# A helical minibinder against a DUF971 domain-containing protein

## The starting design

The starting design was a helical minibinder of 93 residues, modelled against a DUF971 domain-containing protein from a Planctomycetota bacterium. Every structure and binding outcome described here was computed, and none was measured.

Target sequence: MKIKGSPVQVRPCPPSPAEAPPVTSTTPRTITKSDPTQLRIEWQDGHETVFRAVELRRLCPCARCIDEITGRALLDPATVPEDLTQTDVQLVGRYAISVRFSDGHDTGIYPYPMLREHDPAAS

Starting binder sequence: GPGGHSNLSPEEAAQLLWRFIRALLSGELAPMSEAELKRRFANFFRRYVRRDRLREFLRRLRAKARGLSEEERKHFEYHAWLFREAAREVMRQ

The predicted pose of the binder on its target:
């Protein structure tokens, strides 16, 4: 599966035979990146999360961006360019994506539960 | 509680966790669910990693990953993230 220019299907786990109670899914169904300033994730529960590249960059969980011990942000969000794009997005196993950005930052590995938890539309 | 039950240095503890992660990456160990991995990492943290040495431990662990291929490093970073999540949960208890 490739994540370039077109919707790419992530192979979902089969749903239960009976419809389960509503539960927030952290299993992607589709990841779309045709607009390099945005990443769209449709989850198996039908919810859709849209990240701007700038938002993803500010959320980067790598040790250069987040204090490994406290979880405090080390990245000053004001230093992220407003015109940032994602120059590469790849699947990492069945549990994460890696993202390279136009500012040269390439150490971001984004686990799916983290992406669902930080949906910009959720409050 | 106090640091782990062993008196391993951060380097020695990092070597142990590194062996486990390498076995996952190589396929020597069967894949585990995220929940099971998180439980194992929490137990590892409690037993082998002192809270006041956690930063040095993580630095040593990451240093071992410098020889990985780009693809292998992505998987390593996922497991390192999960370990940090597990450790933070233990420290909050």
């Amino acid at each position: 599966m490739k994540i370039k220019g077109s919707p790419v299907q992530v192979r979902p786990c089969p749903p239960s035979p009976a419809e389960a109670p509503p539960v927030t899914s952290t299993t992607p169904r589709t990841i779309t990146k045709s607009d390099p300033t945005q990443l769209r994730i449709e989850w198996q529960d039908g919810h859709e999360t849209v990240f701007r590249a700038v938002e993803l960059r500010r959320l980067c969980p790598c040790a250069r961006c987040i204090d490994e011990i406290t979880g405090r942000a080390l990245l000053d969000p004001a230093t992220v360019p407003e015109d940032l794009t994602q120059t590469d997005v790849q699947l990492v196993g069945r549990y994460a994506i890696s993202v390279r950005f136009s500012d040269g930052h390439d150490t971001g590995i984004y686990p799916y539960p983290m992406l669902r938890e930080h949906d910009p539309a959720a409050s | 509680g106090p640091g782990g039950h062993s008196n391993l240095s951060p380097e020695e503890a990092a070597q142990l966790l590194w062996r486990f992660i390498r076995a996952l990456l190589s396929g020597e160990l069967a894949p585990m669910s995220e929940a099971e991995l998180k439980r194992r990492f929490a137990n590892f943290f409690r037993r082998y990693v002192r809270r006041d040495r956690l930063r040095e431990f993580l630095r040593r662990l990451r240093a071992k990953a410098r020889g990985l291929s780009e693809e292998e490093r992505k998987h390593f970073e996922y497991h390192a993230w999960l370990f940090r999540e597990a450790a933070r949960e233990v420290m909050r208890q």

The binder lay across two neighbouring surfaces. Its third helix followed an acidic target loop, where binder R55 and R62 formed salt bridges with target D67 and E68, and binder L54 and L58 rested against target I69 and E68, respectively. On its fourth helix, K74, H75, E77, Y78 and W81 covered a largely hydrophobic strand face comprising target V92, Y95, S98, I109 and P111, while R84 and R88 reached back to the loop. From the second helix, binder E34 met target P113.

In each round, a script made one or more changes to the best design so far, called the reference. All changed positions belong to the binder.

## The acidic loop and the outlying first helix

Round 1 tested R55Y, replacing the arginine that paired with target D67 and leaned on I69. The change was predicted to impair binding. The tyrosine still reached I69, but the salt bridge was gone, and binder E77 also lost contact with target I109. A neutral ring apparently could not substitute for a positive charge beside the aspartate.

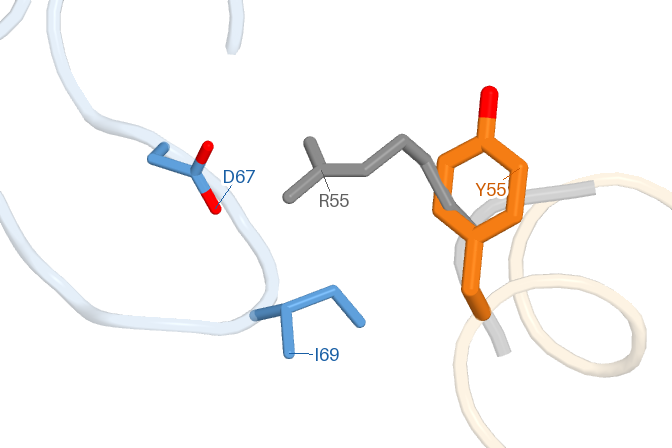
R55Y beside target D67 and I69, with the old side chain in gray, the new one in orange and target residues in blue. Here and below, any dashes link polar atoms that lie close in one sampled model; the discussion ignores those that don't recur across predictions.

Round 2 tested P10L in the first helix, where the proline had no consistent contact with the target. Against the reference, the predicted advantage went to the variant, and P10L was carried forward. The leucine made no lasting contact either, so the interface does not explain the gain. An effect on the binder's own helix is possible.

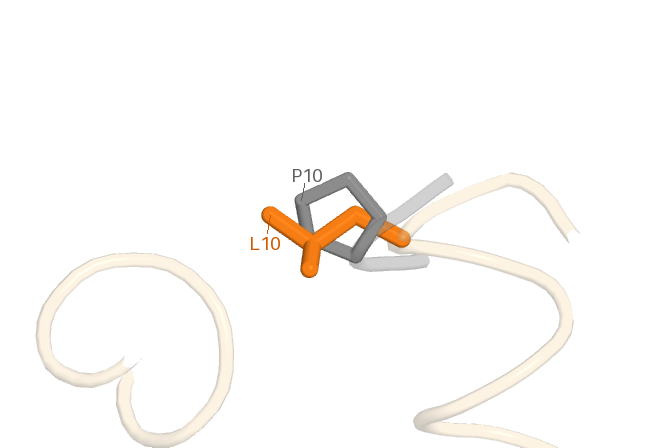
P10L, with the old binder laid onto the new pose and no target residue near enough to draw.

## The fourth helix and its neighbours

Round 3 combined K74W+H75V+H79V. K74 had lain against target V92, S98 and I109, H75 had touched V92 and hydrogen-bonded to Y95, and H79 had only grazed Y95. Relative to the reference, the modelled interaction was much weaker, and the variant could not be placed reliably. Crowding by tryptophan or loss of the histidine's hydrogen bond may have contributed, but the changes were not separated.

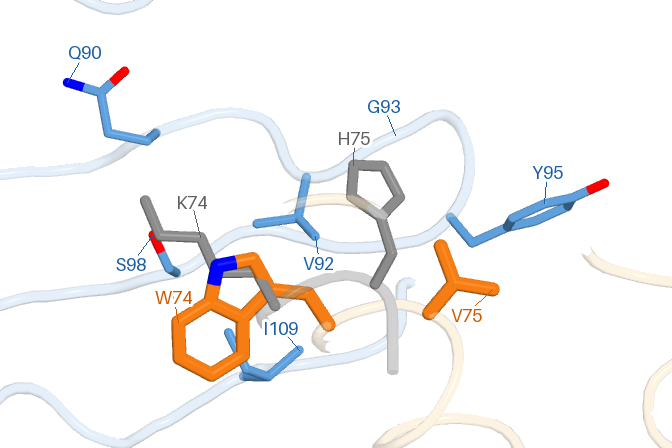
K74W and H75V with target Q90, V92, G93, Y95, S98 and I109.

Round 4 introduced R84H where the arginine lay along target E68 and formed a salt bridge with it. Under this change, predicted binding was far worse, with no dependable binding geometry. Histidine is shorter and mostly uncharged at neutral pH, so it probably supplied neither the reach nor the charge that suited E68.

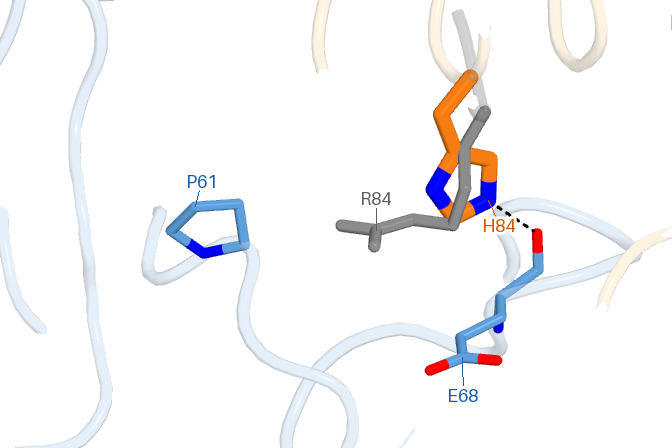
R84H with target P61 and E68.

Round 5 tested Y78I, removing the ring that sat against target Y95 and P111. The change was expected to impair binding severely, and no trustworthy complex emerged. Isoleucine retains hydrophobicity, which suggests that the site required more, perhaps a broad, flat ring able to span the target's tyrosine and proline.

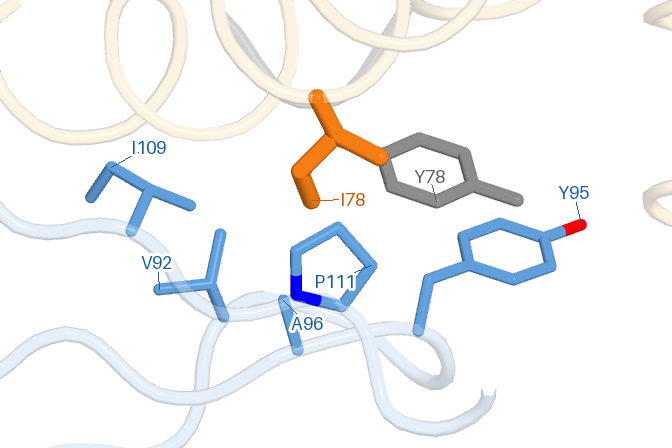
Y78I with target V92, Y95, A96, I109 and P111.

Round 6 paired R55A+Y78N, altering both the partner of target D67 and I69 and the ring against Y95 and P111. The computed comparison favored the reference by a wide margin, and the variant's placement was uncertain. Losing a charge pair and an aromatic surface together was consistent with rounds 1 and 5, although their shares could not be assigned.

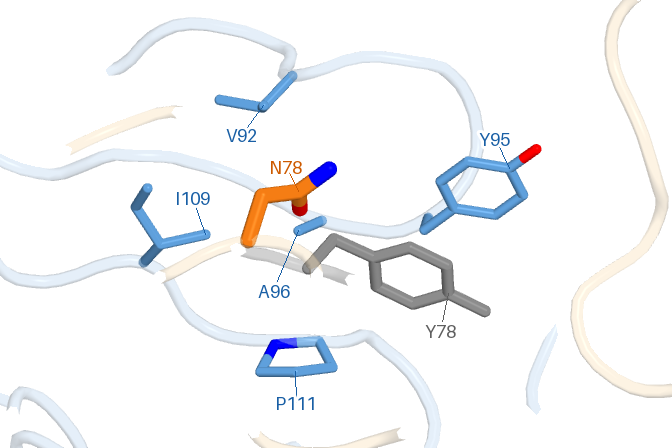
Y78N with target V92, Y95, A96, I109 and P111.

Round 7 combined K74Y+Y78M+R88V. K74 had touched target V92, S98 and I109, Y78 had covered Y95 and P111, and R88 had hydrogen-bonded to the backbone of E68. The interaction was predicted to be much weaker than that of the reference, with no well-defined arrangement. Both target surfaces were affected at once, leaving the cause unresolved.

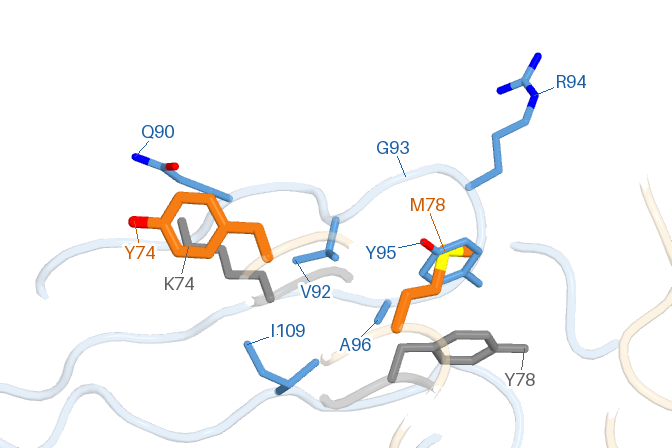
K74Y and Y78M, with the variant laid onto the earlier design's pose, beside target Q90, V92, G93, R94, Y95, A96 and I109.

Round 8 tested A63E+H79Y. A63, in the third helix, had no regular target partner, and H79 only brushed target Y95. Predicted binding was essentially unaffected, and the reference stayed. The glutamate found no partner and the tyrosine remained marginal to Y95, so both positions probably lay too far out to matter much.

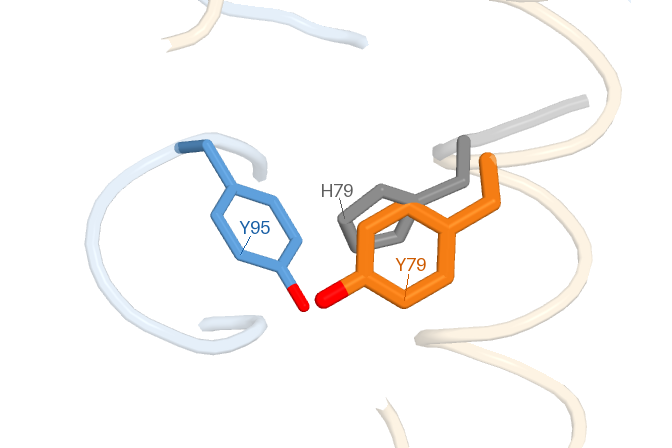
H79Y with target Y95.

Round 9 paired K74D+R88K, replacing the lysine against target V92, S98 and I109 and the arginine bonded to the E68 backbone. The pair was predicted to impair binding greatly, and the model gave no reliable placement. Aspartate lacks the long hydrocarbon stem that lysine can lay over valine and isoleucine, making it a plausible cause, but the milder R88K could not be excluded.

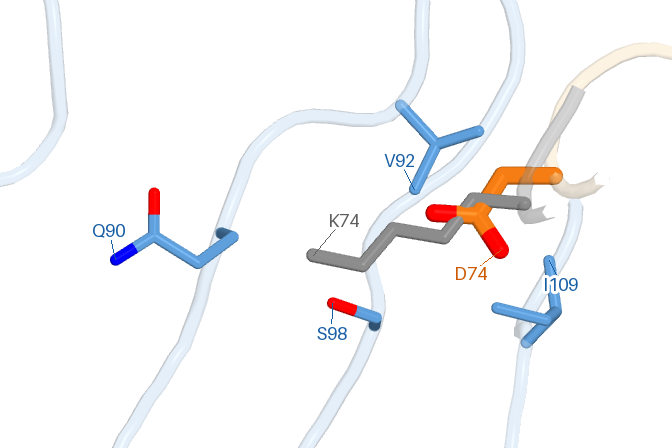
K74D with target Q90, V92, S98 and I109.

## The loop contacts and the P113 edge

Round 10 tested L54A, shortening a side chain that rested on target I69. In predicted binding, variant and reference roughly tied, and the change was not retained. The alanine only skimmed I69, while binder R88 gained contact with it. The leucine's bulk thus seemed dispensable, perhaps because other residues also covered I69.

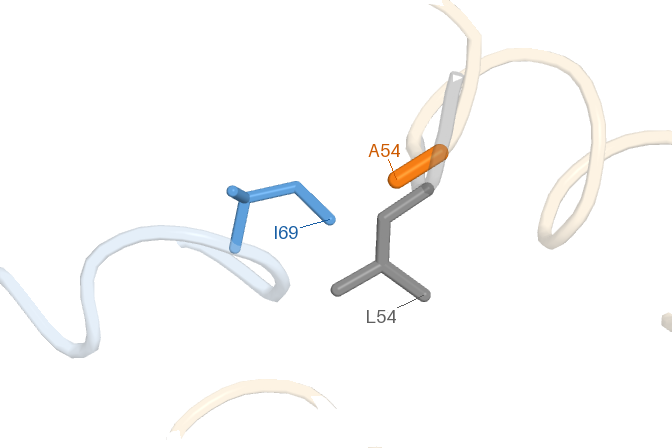
L54A with target I69.

Round 11 combined E34K+R62G. E34 had only a faint contact with target P113, whereas R62 formed a salt bridge with E68. Relative to the reference, the computed interaction was far weaker, and the binder's position was unresolved. R62G was the likelier cause, since glycine removes the charge pair and tends to destabilize helices, but it was not tested alone.

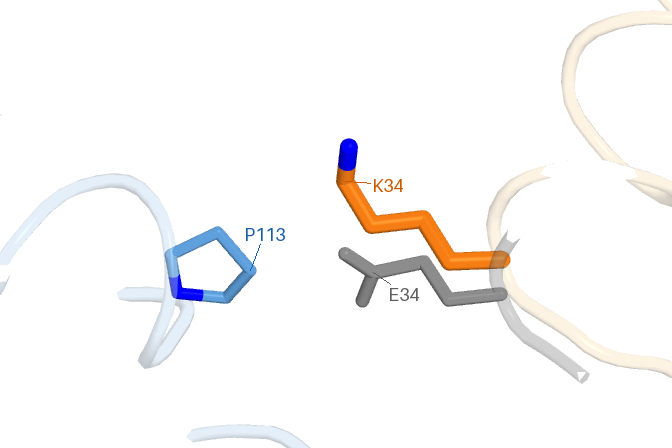
E34K with target P113.

Round 12 tested L54F+R62H+Y78L, at residues that had met target I69, E68 and the Y95/P111 pair, respectively. Under these changes, binding was expected to be much worse, and no convincing complex was obtained. Loss of the R62 charge or the Y78 ring could each account for this, and the larger phenylalanine might have added crowding.

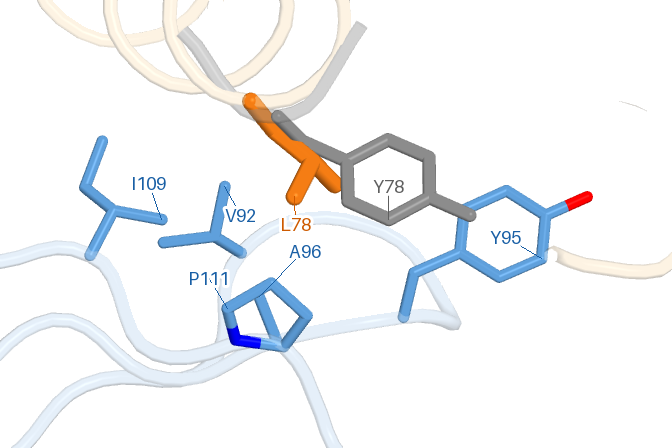
Y78L with target V92, Y95, A96, I109 and P111.

Round 13 paired E28R+R88W. E28 lay in a binder loop without a persistent target contact, and R88 hydrogen-bonded to the backbone of target E68. The pair was predicted to improve binding, and both changes entered the reference. The tryptophan preserved the backbone hydrogen bond while settling against target I66, E68 and G71. Elsewhere, binder R84 gained a hydrogen bond to the backbone of target P61, and binder E70 a salt bridge with target R100. Since R28 stayed out of contact, the likelier explanation was the indole, which offers a hydrogen-bond donor and a broad nonpolar face together, although its effect was not isolated.

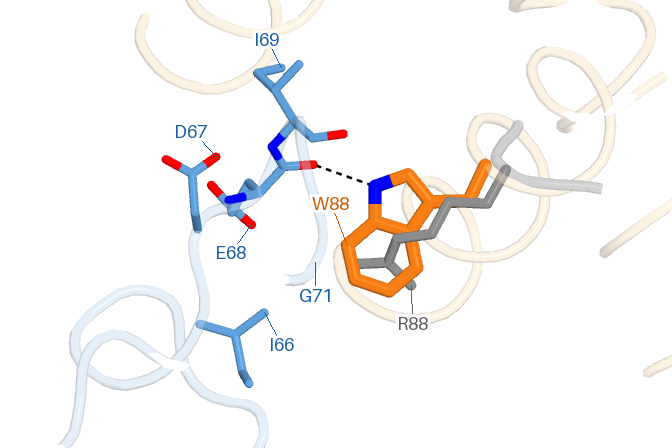
R88W with target I66, D67, E68, I69 and G71.

Round 14 tested A35E in the second helix, where the alanine did not regularly meet the target. The modelled comparison was about even, and the reference was kept. The glutamate also remained clear of the target, so its charge presumably had little to act on.

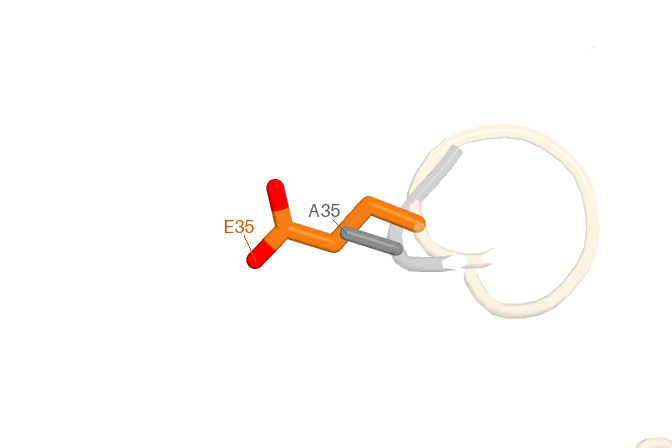
A35E, with no target residue close enough to be drawn.

Round 15 combined E34M+L54V+R55L. E34 had grazed target P113, L54 and R55 had both touched I69, and R55 had paired with D67. The predicted interaction was much weaker than that of the reference. Methionine made fuller contact with P113, and both valine and leucine reached I69, but the D67 salt bridge disappeared and binder W88 lost target I66. As in round 1, hydrophobic contact seemed a poor exchange for the charge at position 55, though the other changes may have contributed.

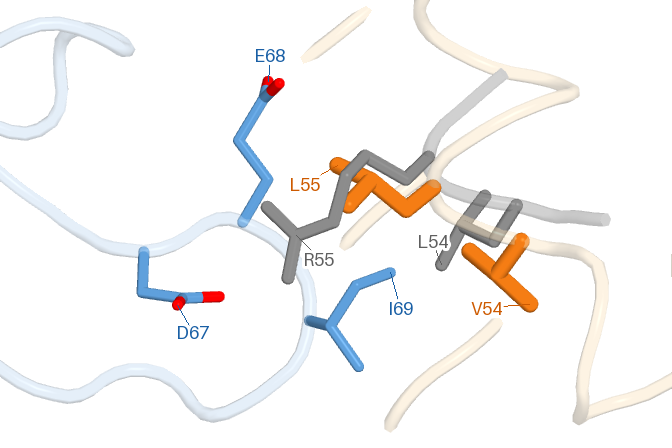
R55L and L54V with target D67, E68 and I69.

Round 16 tested E34Y+R53K+L82V. E34 lay at the fringe of target P113, and neither R53 nor L82 had a stable target contact. Under these changes, predicted binding was better, and all three were carried forward. The tyrosine rested against P113, while K53 and V82 remained unengaged. Aromatic rings pair well with proline, making E34Y the most plausible contributor, but indirect effects of the other two remained possible.

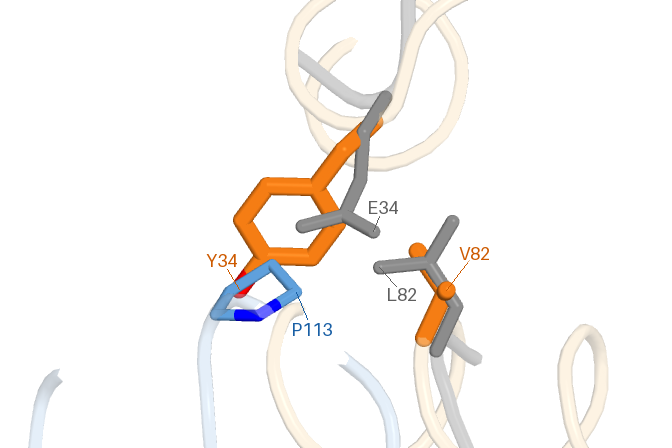
E34Y and L82V with target P113.

## The strand face and adjoining prolines

Round 17 combined Y34S+E77A+Y78V, shortening the residues that touched target P113, I109 and the Y95/P111 pair, respectively. The combination was expected to impair binding heavily, and the variant could not be positioned with confidence. The smaller side chains likely left much of this surface uncovered.

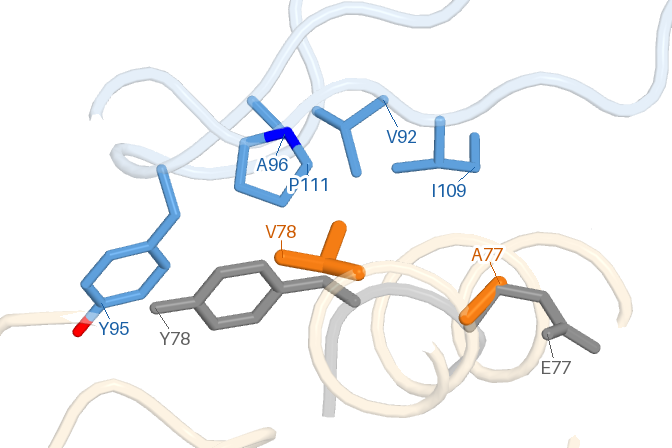
Y78V and E77A with target V92, Y95, A96, I109 and P111.

Round 18 tested H75L+Y78L+M91R. H75 had touched target V92 and hydrogen-bonded to Y95, Y78 had spanned Y95 and P111, and M91 had brushed I69. The predicted advantage lay strongly with the reference. L75 kept V92 but lost Y95, and L78 met V92, Y95, A96 and I109 but no longer P111. R91 lay against I69 and hydrogen-bonded to its backbone. Binder P31 gained target R94 and binder Y34 gained Y95 and P111, while binder E77 and W81 lost target I109 and M114, respectively. This pattern suggested a shifted interface whose new contacts did not make up for the original ring and hydrogen bond.

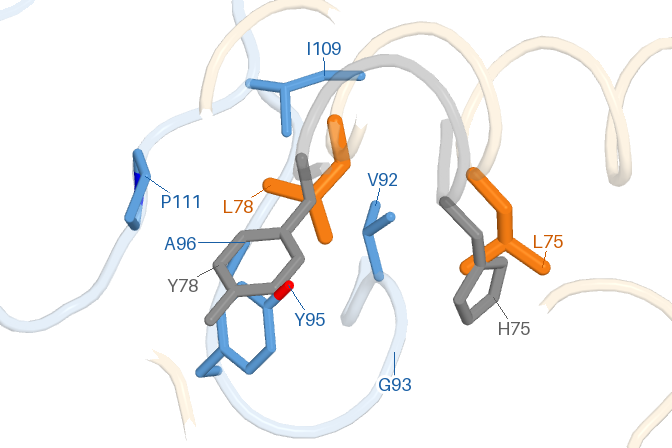
Y78L and H75L with target V92, G93, Y95, A96, I109 and P111.

Round 19 tested Y78M alone, again replacing the ring against target Y95 and P111. Relative to the reference, the modelled interaction was far weaker, with no reliable geometry. Flexible methionine thus served no better than branched isoleucine, supporting a need for tyrosine's shape or chemistry. Other aromatic residues were not tried.

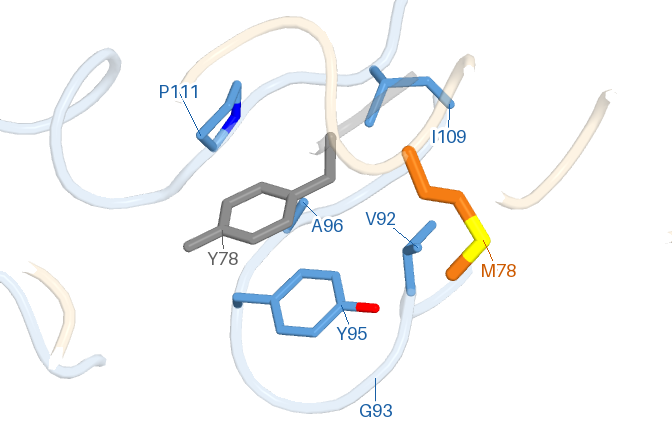
Y78M, with the variant laid onto the earlier design's pose, beside target V92, G93, Y95, A96, I109 and P111.

## What the target wants from a binder

The best design came from round 16 and carried P10L+E28R+E34Y+R53K+L82V+R88W. It was predicted to bind far better than the starting design, and its interface was modelled with confidence.

Final binder sequence: GPGGHSNLSLEEAAQLLWRFIRALLSGRLAPMSYAELKRRFANFFRRYVRRDKLREFLRRLRAKARGLSEEERKHFEYHAWVFREAAWEVMRQ

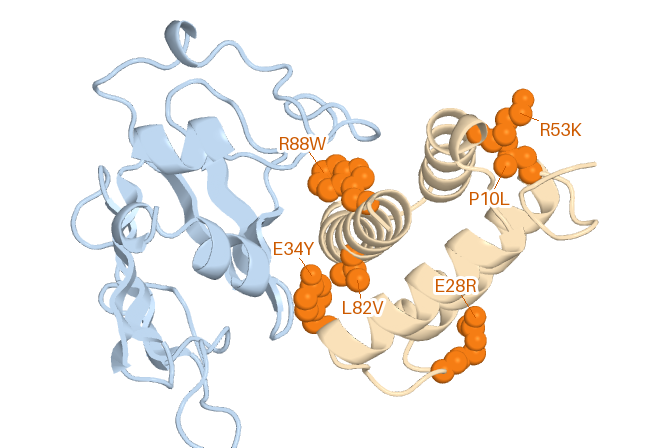
The whole final complex, with the target in pale blue, the binder in pale orange and side chains that differ from the start as orange spheres.

At the acidic loop, the predictions favored long, positively charged binder side chains: R55 for target D67, and R84 and, on less direct evidence, R62 for E68. They also favored the design with W88, whose ring covered target I66, E68 and G71 and which, in the final model, hydrogen-bonded to the backbones of E68 and I69.

On the strand face, the clearest predicted preference was for binder Y78 against target Y95 and P111. Beside it, the long stem of K74 and the ring of H75 combined nonpolar contact with hydrogen bonds to target S98 and Y95, although neither was changed alone. Binder W81, never varied, covered target P111 and M114, and Y34 appeared to suit P113. Binder positions 35, 63 and 79 tolerated the substitutions tried, and position 54 accepted alanine.

The predictions argued against removing the arginines facing D67 and E68, replacing Y78 with a non-aromatic residue, or trading polar contacts for hydrophobic ones alone. They left untested the like-charge approach of binder E85 to target E117, a possible source of repulsion.